The target is a DUF3757 domain-containing protein from Pseudomonadota.

Target sequence: MRRGRTLTFLFLAAACLAGMPARAADEDEAPEWSCVPGRYQLIGRHPDSPTTYAGTARIERVGRQLRLTRVVGGRKSQVFGVVRRADPGEAWVLHFKWGDKQPMEMVCVIGTDLDNYARLTCHWGKAGNPHAQPGMEAYFAQEPWDPVKP

Starting minibinder sequence: HPKEMSMAEAINLLQYVVKDQRAEAAASGNEKSKKRFEEILKKLEKLKKTPAEEQDEDIRKLVKEWMKEIQ

A model of the two together, with the target as the first chain:
């Protein structure tokens, strides 16, 4: 989006003094936000294909973003994403984007179980091009998150 | 928006993964792994019939069983 414009910086500064919600409160204090960093077992399926795969992943907080590192078939990859609400009343989602010539995206619903193990359930594929069957990924946390020390 | 991957979809995905692993174990003659994947598949079928509010804890336990087999 727009970055580096002087009017944008001045507007953002005033918004910060007014308590910008996109940065401060919801993402840092939401249990789903706090539960996301960690190590995961990963399963998936490619878009428009019966081919499945399994692997591991780690999600780390890097500033205001999340860095997802995946290991599938011995191959390591990294992508960045954010936590956001889509619309009022919608669940928290993770949104990852990658790829230059063929933009790709993944959107994950964030959940936890009663013992505080995070679970991410995601659809992925080419951005802007609908798939008959989107790619799927599910992430199961290997360790519980600590609601006292997020 | 309304196209969120549900718990049911996650259970189905795990079922597909384990079915592929069972087939690979069978093809390589690994009868012990084949039978353990078959047991996991039976539990996944039972999980699909479990009330949604109970599936959260049950899926985590099954994933832990599955992880022990693939280590």
């Amino acid at each position: 989006m727009r970055r580096g414009r002087t009017l944008t910086f001045l507007f953002l500064a005033a918004a910060c003094l007014a308590g910008m919600p996109a940065r401060a409160a919801d993402e840092d204090e939401a249990p789903e936000w706090s539960c996301v960093p960690g190590r995961y077992q990963l399963i998936g399926r490619h878009p428009d294909s019966p081919t499945t795969y399994a692997g591991t992943a780690r999600i780390e907080r890097v500033g205001r973003q999340l860095r997802l590192t995946r290991v599938v078939g011995g191959r390591k990859s990294q992508v960045f994403g954010v936590v956001r609400r889509a619309d009022p009343g919608e669940a928290w989602v993770l949104h990852f984007k990658w790829g230059d010539k063929q933009p790709m995206e993944m959107v994950c619903v964030i959940g936890t179980d009663l013992d505080n193990y995070a679970r991410l359930t995601c659809h992925w594929g080419k951005a802007g091009n609908p798939h008959a069957q989107p790619g799927m990924e599910a992430y199961f946390a290997q360790e519980p998150w600590d609601p006292v020390k997020p | 928006h309304p196209k969120e991957m549900s718990m049911a979809e996650a259970i189905n995905l795990l079922q597909y993964v384990v079915k592929d692993q069972r087939a690979e174990a069978a093809a390589s003659g690994n009868e012990k792994s084949k039978k353990r994947f078959e047991e996991i598949l039976k539990k996944l079928e039972k999980l699909k019939k479990t009330p949604a509010e109970e599936q959260d804890e049950d899926i985590r336990k099954l994933v832990k069983e599955w992880m022990k087999e693939i280590q």

All structures and effects on binding described here are computed, and should be read as plausible estimates rather than measurements.

The first design, L13V/V17T, alters the binder's first helix, where L13 lies against target residues I43, G44, R45 and M136, and V17 against I43 and T52. Predicted binding is greatly reduced, and the starting design remains the incumbent, the best so far. The variant cannot be placed reliably on the target, so its contacts are unknown. Shortening one side chain and making the other polar probably weakens hydrophobic packing around target I43, although the two effects cannot be separated.

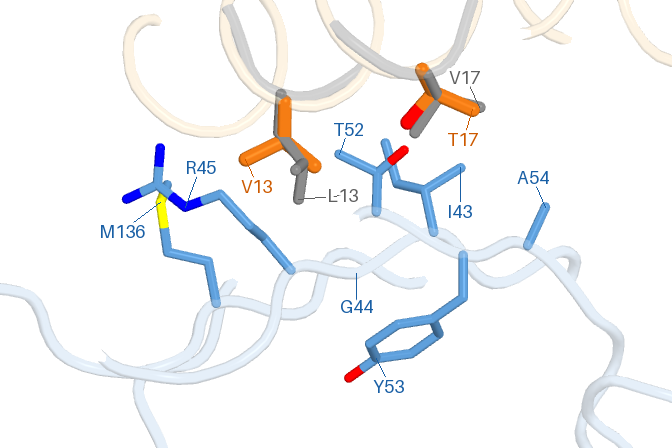
L13V/V17T laid onto the starting pose near target I43, G44, R45, T52 and M136, with old side chains gray, new ones orange and target residues blue. Throughout, dashed lines are the polar contacts of just the one model drawn; some don't hold up in repeat predictions, and the text doesn't count them.

In the binder's third helix, K64R replaces a lysine that hydrogen-bonds to target Y117. Predicted binding is unchanged, and the lysine stays. Arginine keeps the hydrogen bond and also rests against the tyrosine, so one long, positive side chain seems to serve as well as the other.

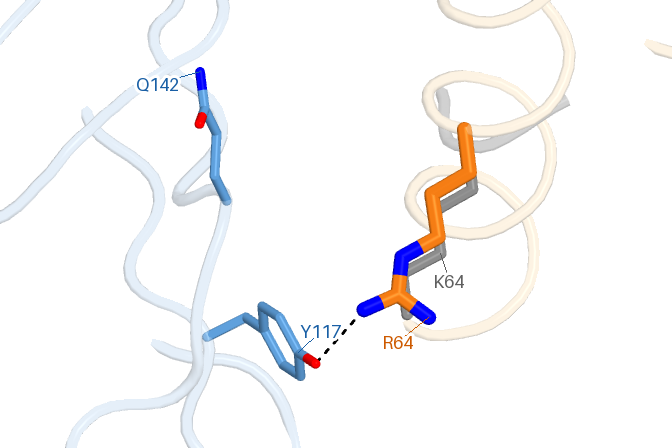
K64R beside target Y117 and Q142.

R60K/K64F changes the same lysine together with binder R60, which contacts target D113 and Y117 and forms salt bridges with D113 and D115. The pair is expected neither to help nor to hurt, and is set aside. K60 reproduces the arginine's contacts, F64 trades the hydrogen bond for packing against Y117, and binder D56 gains a backbone hydrogen bond to target R119. Keeping a positive charge beside the aspartates may be what makes the pair tolerable.

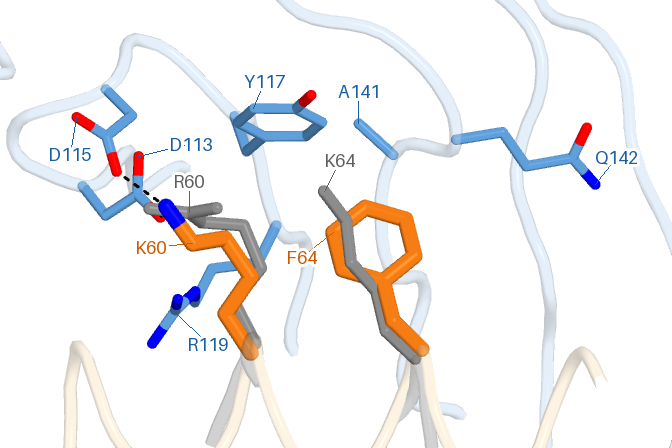
R60K/K64F with target D113, D115, Y117 and R119.

I70T places a small polar residue near the end of the third helix, where the isoleucine has no persistent contact with the target. There is no predicted gain or loss, so the incumbent stands. Threonine finds no lasting partner either, which suggests that the position lies outside the main interface.

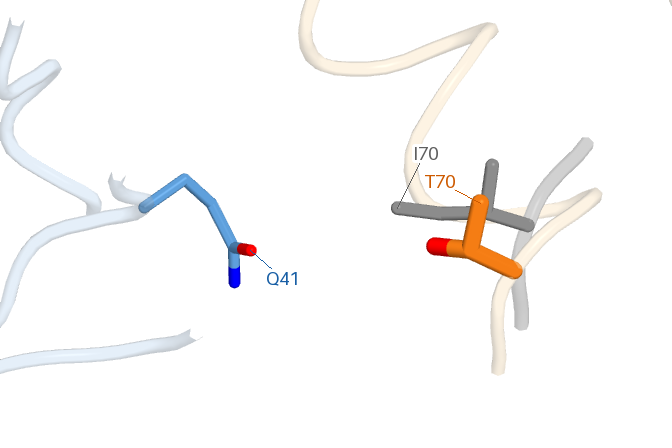
I70T near target Q41.

Binder M67 rests against target Q41, and M67N makes this side chain shorter and more polar. The modelled interface holds steady, and methionine is retained. Asparagine still reaches Q41, so contact with this polar residue apparently does not require a long hydrophobic chain.

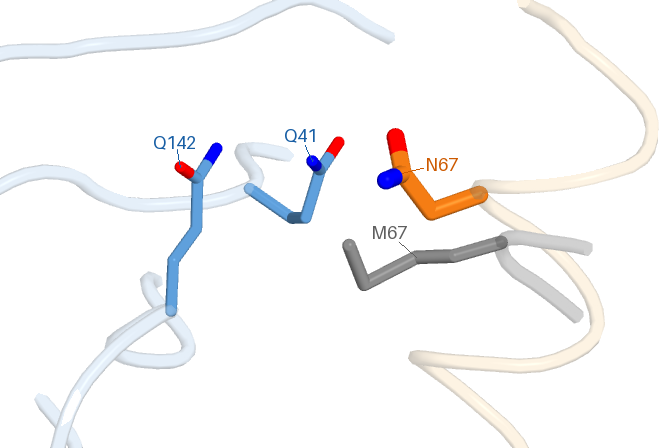
M67N with target Q41 and Q142.

V63F enlarges a third-helix valine that sits against target F140. The result is a large predicted loss, and the replacement is dropped. F63 still touches F140, but binder D56 loses its salt bridge with target R119 and now lies near the like-charged target D113, while binder E57 is no longer close to target D115. The ring is probably too bulky for this site and shifts the helix, disturbing charge pairing two turns away.

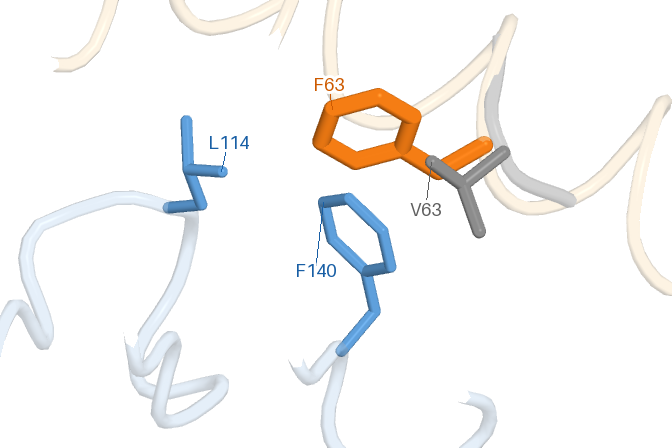
V63F with target F140 and L114.

Back in the first helix, Y16Q replaces a tyrosine that only grazes target R45 and T52. The modelled interface improves, and this design becomes the incumbent. Q16 settles against T52, and binder M67 gains a contact with target Q142. A flexible, polar glutamine may fit beside the threonine more easily than a rigid aromatic ring does.

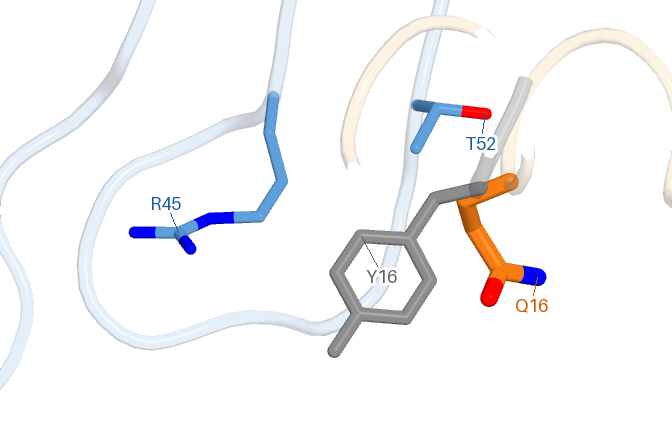
Y16Q beside target R45 and T52.

I59L changes the branching of another binder side chain that meets target F140. Predicted binding matches that of the incumbent, and the replacement is not adopted here. Leucine maintains the F140 contact, while binder V63 loses one with target Q41. The two isomers appear to offer the target ring a similar hydrophobic surface.

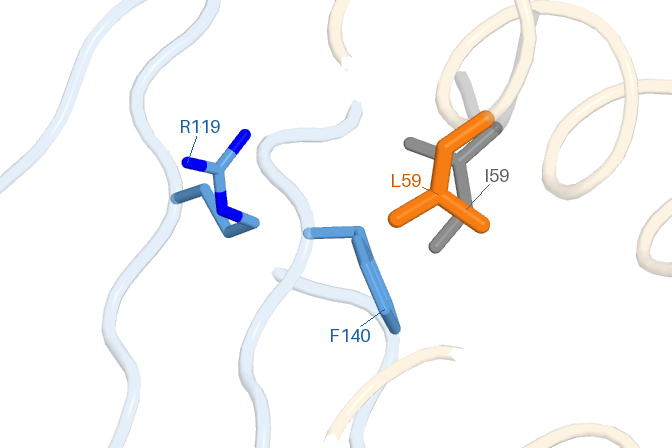
I59L with target F140 and R119.

In the incumbent, binder K64 both hydrogen-bonds to target Y117 and lies against it, and K64W substitutes a large aromatic group. No change in affinity is expected, and lysine remains. Tryptophan makes only glancing contact with Y117, implying that the lysine's interactions there contribute little.

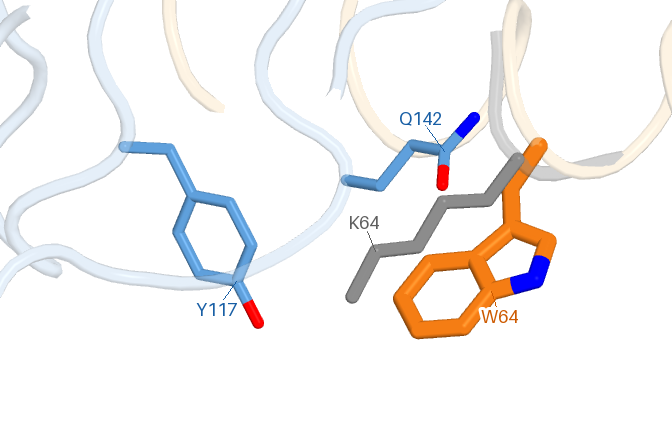
K64W near target Y117 and Q142.

W66F reduces the size of a third-helix aromatic residue that covers target Q41, I43 and A54. This replacement is expected to enhance affinity, and it joins Y16Q in the incumbent. F66 itself only brushes A54; elsewhere, binder D56 gains packing against target D113, and binder M67 loses its contact with target Q142. The sparser local contacts do not explain the result, though a smaller ring might let the whole helix seat more comfortably.

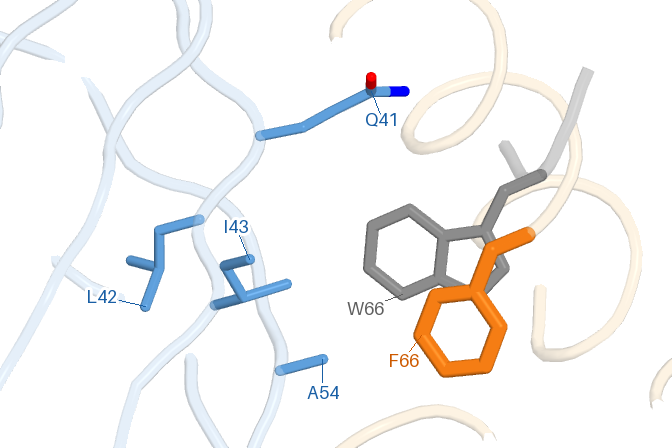
W66F with target Q41, L42, I43 and A54.

A10L/I59L involves two binder helices: A10 in the first scarcely reaches target I43, while I59 in the third lies against target F140. Predicted binding is improved, and both replacements are carried forward. L10 now leans on target R119, and L59 keeps the F140 contact. Binder M5 gains a backbone hydrogen bond to target T121 and binder M67 reaches target L42, whereas binder K3 loses its packing and backbone hydrogen bond with target H123. Since I59L alone is neutral in an earlier incumbent, the likelier cause is L10 filling space that alanine leaves empty, but a joint effect remains possible.

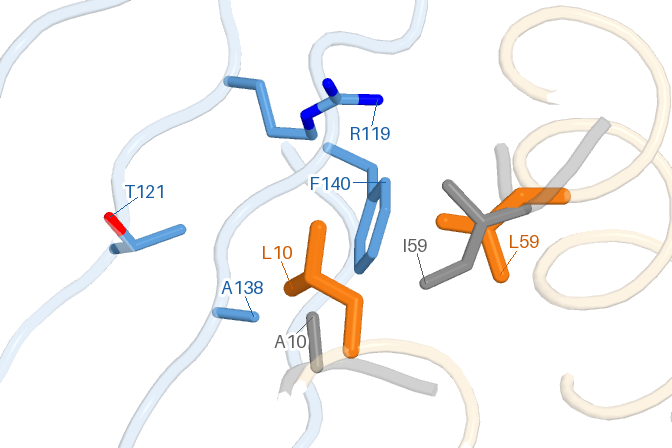
A10L/I59L among target R119, T121, A138 and F140.

K64E reverses the charge of a binder residue that by now has only marginal contact with target Q41. Predicted binding is unaffected, and the incumbent is kept. Glutamate is just as loosely associated with Q41. Together with the arginine, phenylalanine and tryptophan variants, this suggests that neither charge nor size matters much at position 64.

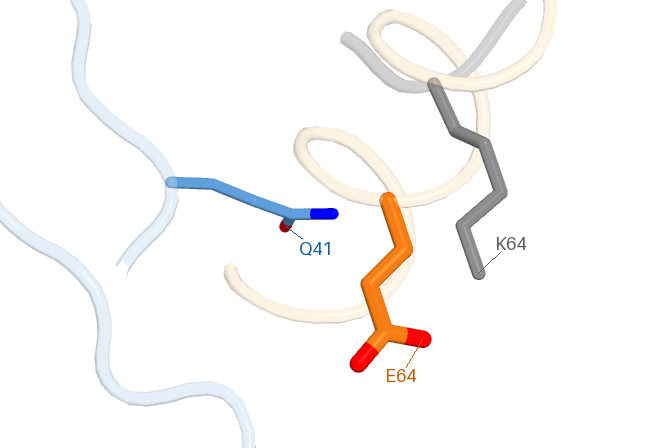
K64E near target Q41.

A52M lengthens a third-helix alanine that lightly touches target L114. The modelled interface neither improves nor deteriorates, so alanine stays. Despite its reach, methionine forms no stable contact with the target, presumably because it extends into solvent.

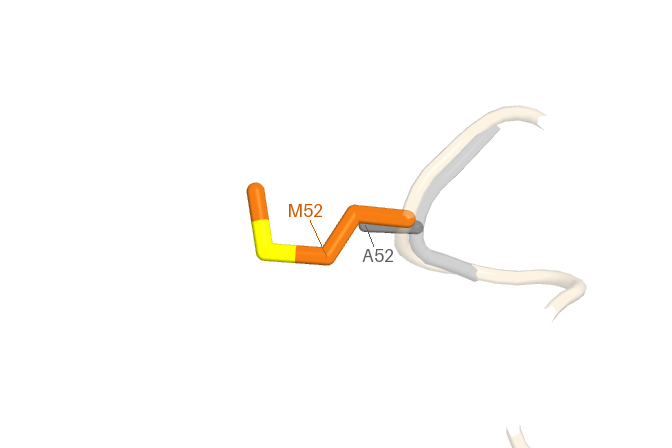
A52M, with no target residue close enough to be drawn.

In the binder's N-terminal loop, K3A truncates a lysine that now only skims target V109, T121 and H123. The replacement is predicted to be neutral and is not retained. Alanine remains at the edge of V109 and H123, and binder H1 picks up a contact with target E90. The long lysine side chain seems dispensable in this pose.

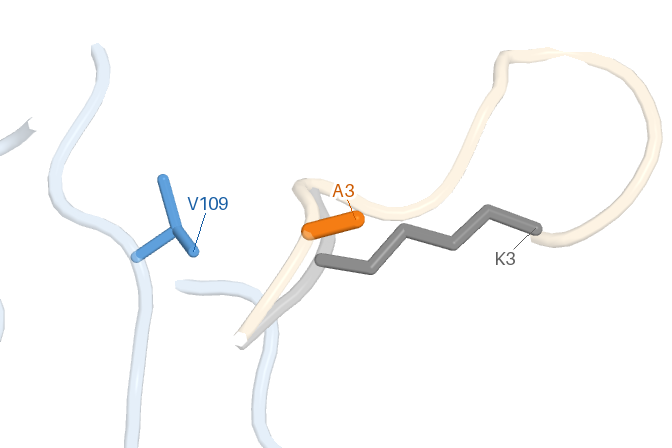
K3A beside target V109.

I70F introduces a ring where the binder's isoleucine is just within reach of target A54. Expected affinity stays about the same, leaving the incumbent in place. F70 makes fuller contact with A54, while binder M67 exchanges target L42 and A54 for G55. Packing thus appears to be redistributed with no net benefit.

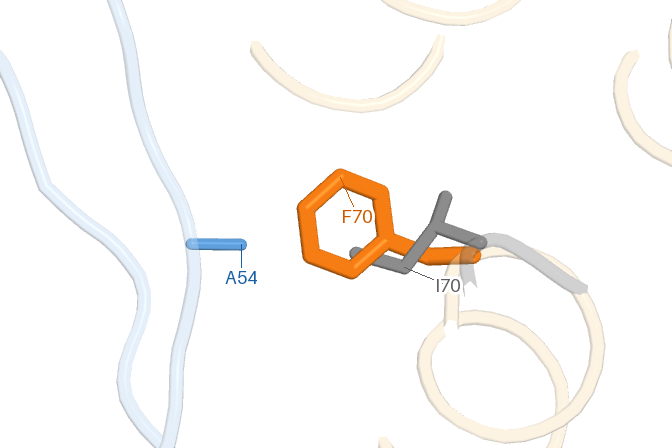
I70F beside target A54.

Binder E53 has only a faint contact with target L114, and E53F exchanges its carboxylate for a hydrophobic ring. Predicted binding is unchanged, and glutamate is kept. Phenylalanine engages L114 no more closely, and binder D56 loses its hydrogen bond to the backbone of that residue. Position 53 is probably too peripheral for added hydrophobicity to count.

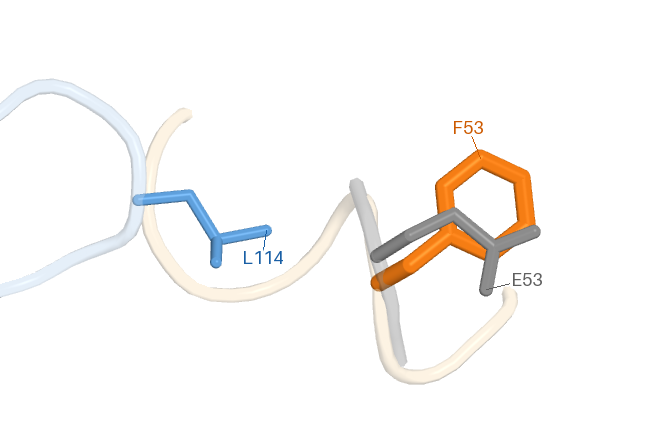
E53F near target L114.

P2F/M5F places two rings in the binder's N-terminal loop. P2 lies against target A86, V93 and V107, while M5 contacts target T121 and M136 and makes a backbone hydrogen bond to T121. The design brings neither a predicted gain nor a loss and is not taken forward. F2 has the same partners as proline, and F5 keeps the methionine's interactions while adding target C122, H123, E137 and A138. The contacts do not explain why this broader footprint yields nothing, and opposing effects of the two replacements cannot be excluded.

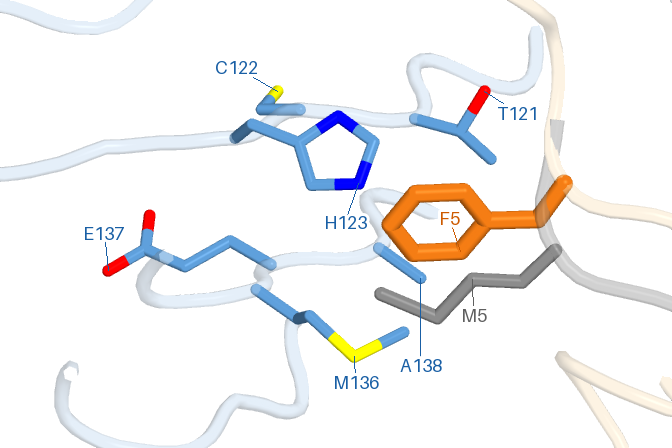
M5F with target T121, C122, H123, M136, E137 and A138.

F66Y adds a hydroxyl to the binder ring that brushes target A54. The modelled interface is about as good as before, and phenylalanine stays. Tyrosine touches A54 just as lightly, consistent with the idea that a single ring, with or without a polar tip, suits this position better than tryptophan.

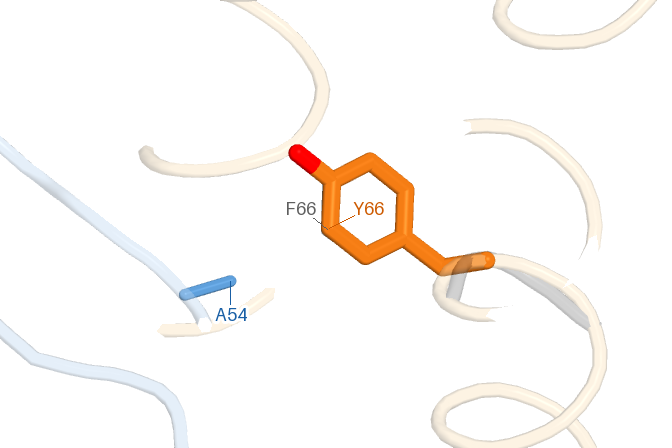
F66Y near target A54.

The best design overall carries A10L/Y16Q/I59L/W66F. Its predicted binding is greatly improved over the starting design, and its interface is modelled with confidence.

Final sequence: HPKEMSMAELINLLQQVVKDQRAEAAASGNEKSKKRFEEILKKLEKLKKTPAEEQDEDLRKLVKEFMKEIQ

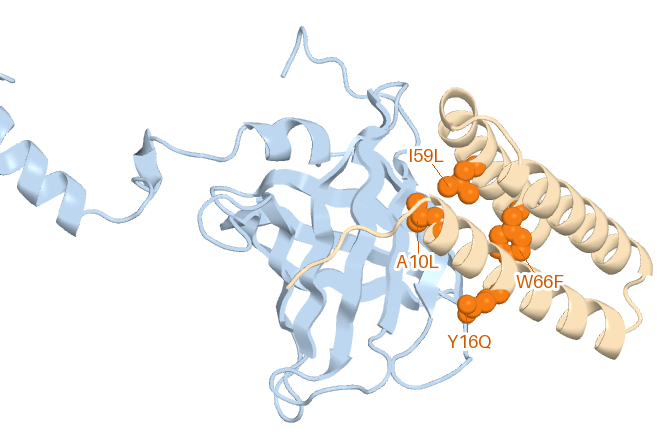
The final complex, with the target pale blue, the binder pale orange and the side chains of A10L/Y16Q/I59L/W66F as orange spheres.

The predictions favor a binder that covers the target's strands with aliphatic side chains of moderate size. In the first helix, L13, L14 and V17 gather around target I43, L10 lies against target R119, and D20 hydrogen-bonds to target T52. In the third, L59 and V63 meet target F140. Complementary charges border this core: binder D56 pairs with target R119, and a positive residue at binder position 60 pairs with target D113 and D115. The N-terminal loop extends the interface through P2, on the hydrophobic patch of target A86, V93 and V107, and through the backbone hydrogen bond from M5 to target T121.

The predictions also prefer glutamine to tyrosine at binder position 16, and a single aromatic ring to tryptophan at 66. They are indifferent to the replacements tried at binder positions 3, 52, 53, 64, 67 and 70, and extra aromatic surface at the periphery brings no expected benefit. The changes to avoid are a bulky ring at position 63 and the combination of a shorter residue at 13 with a polar one at 17, each of which is expected to reduce affinity sharply.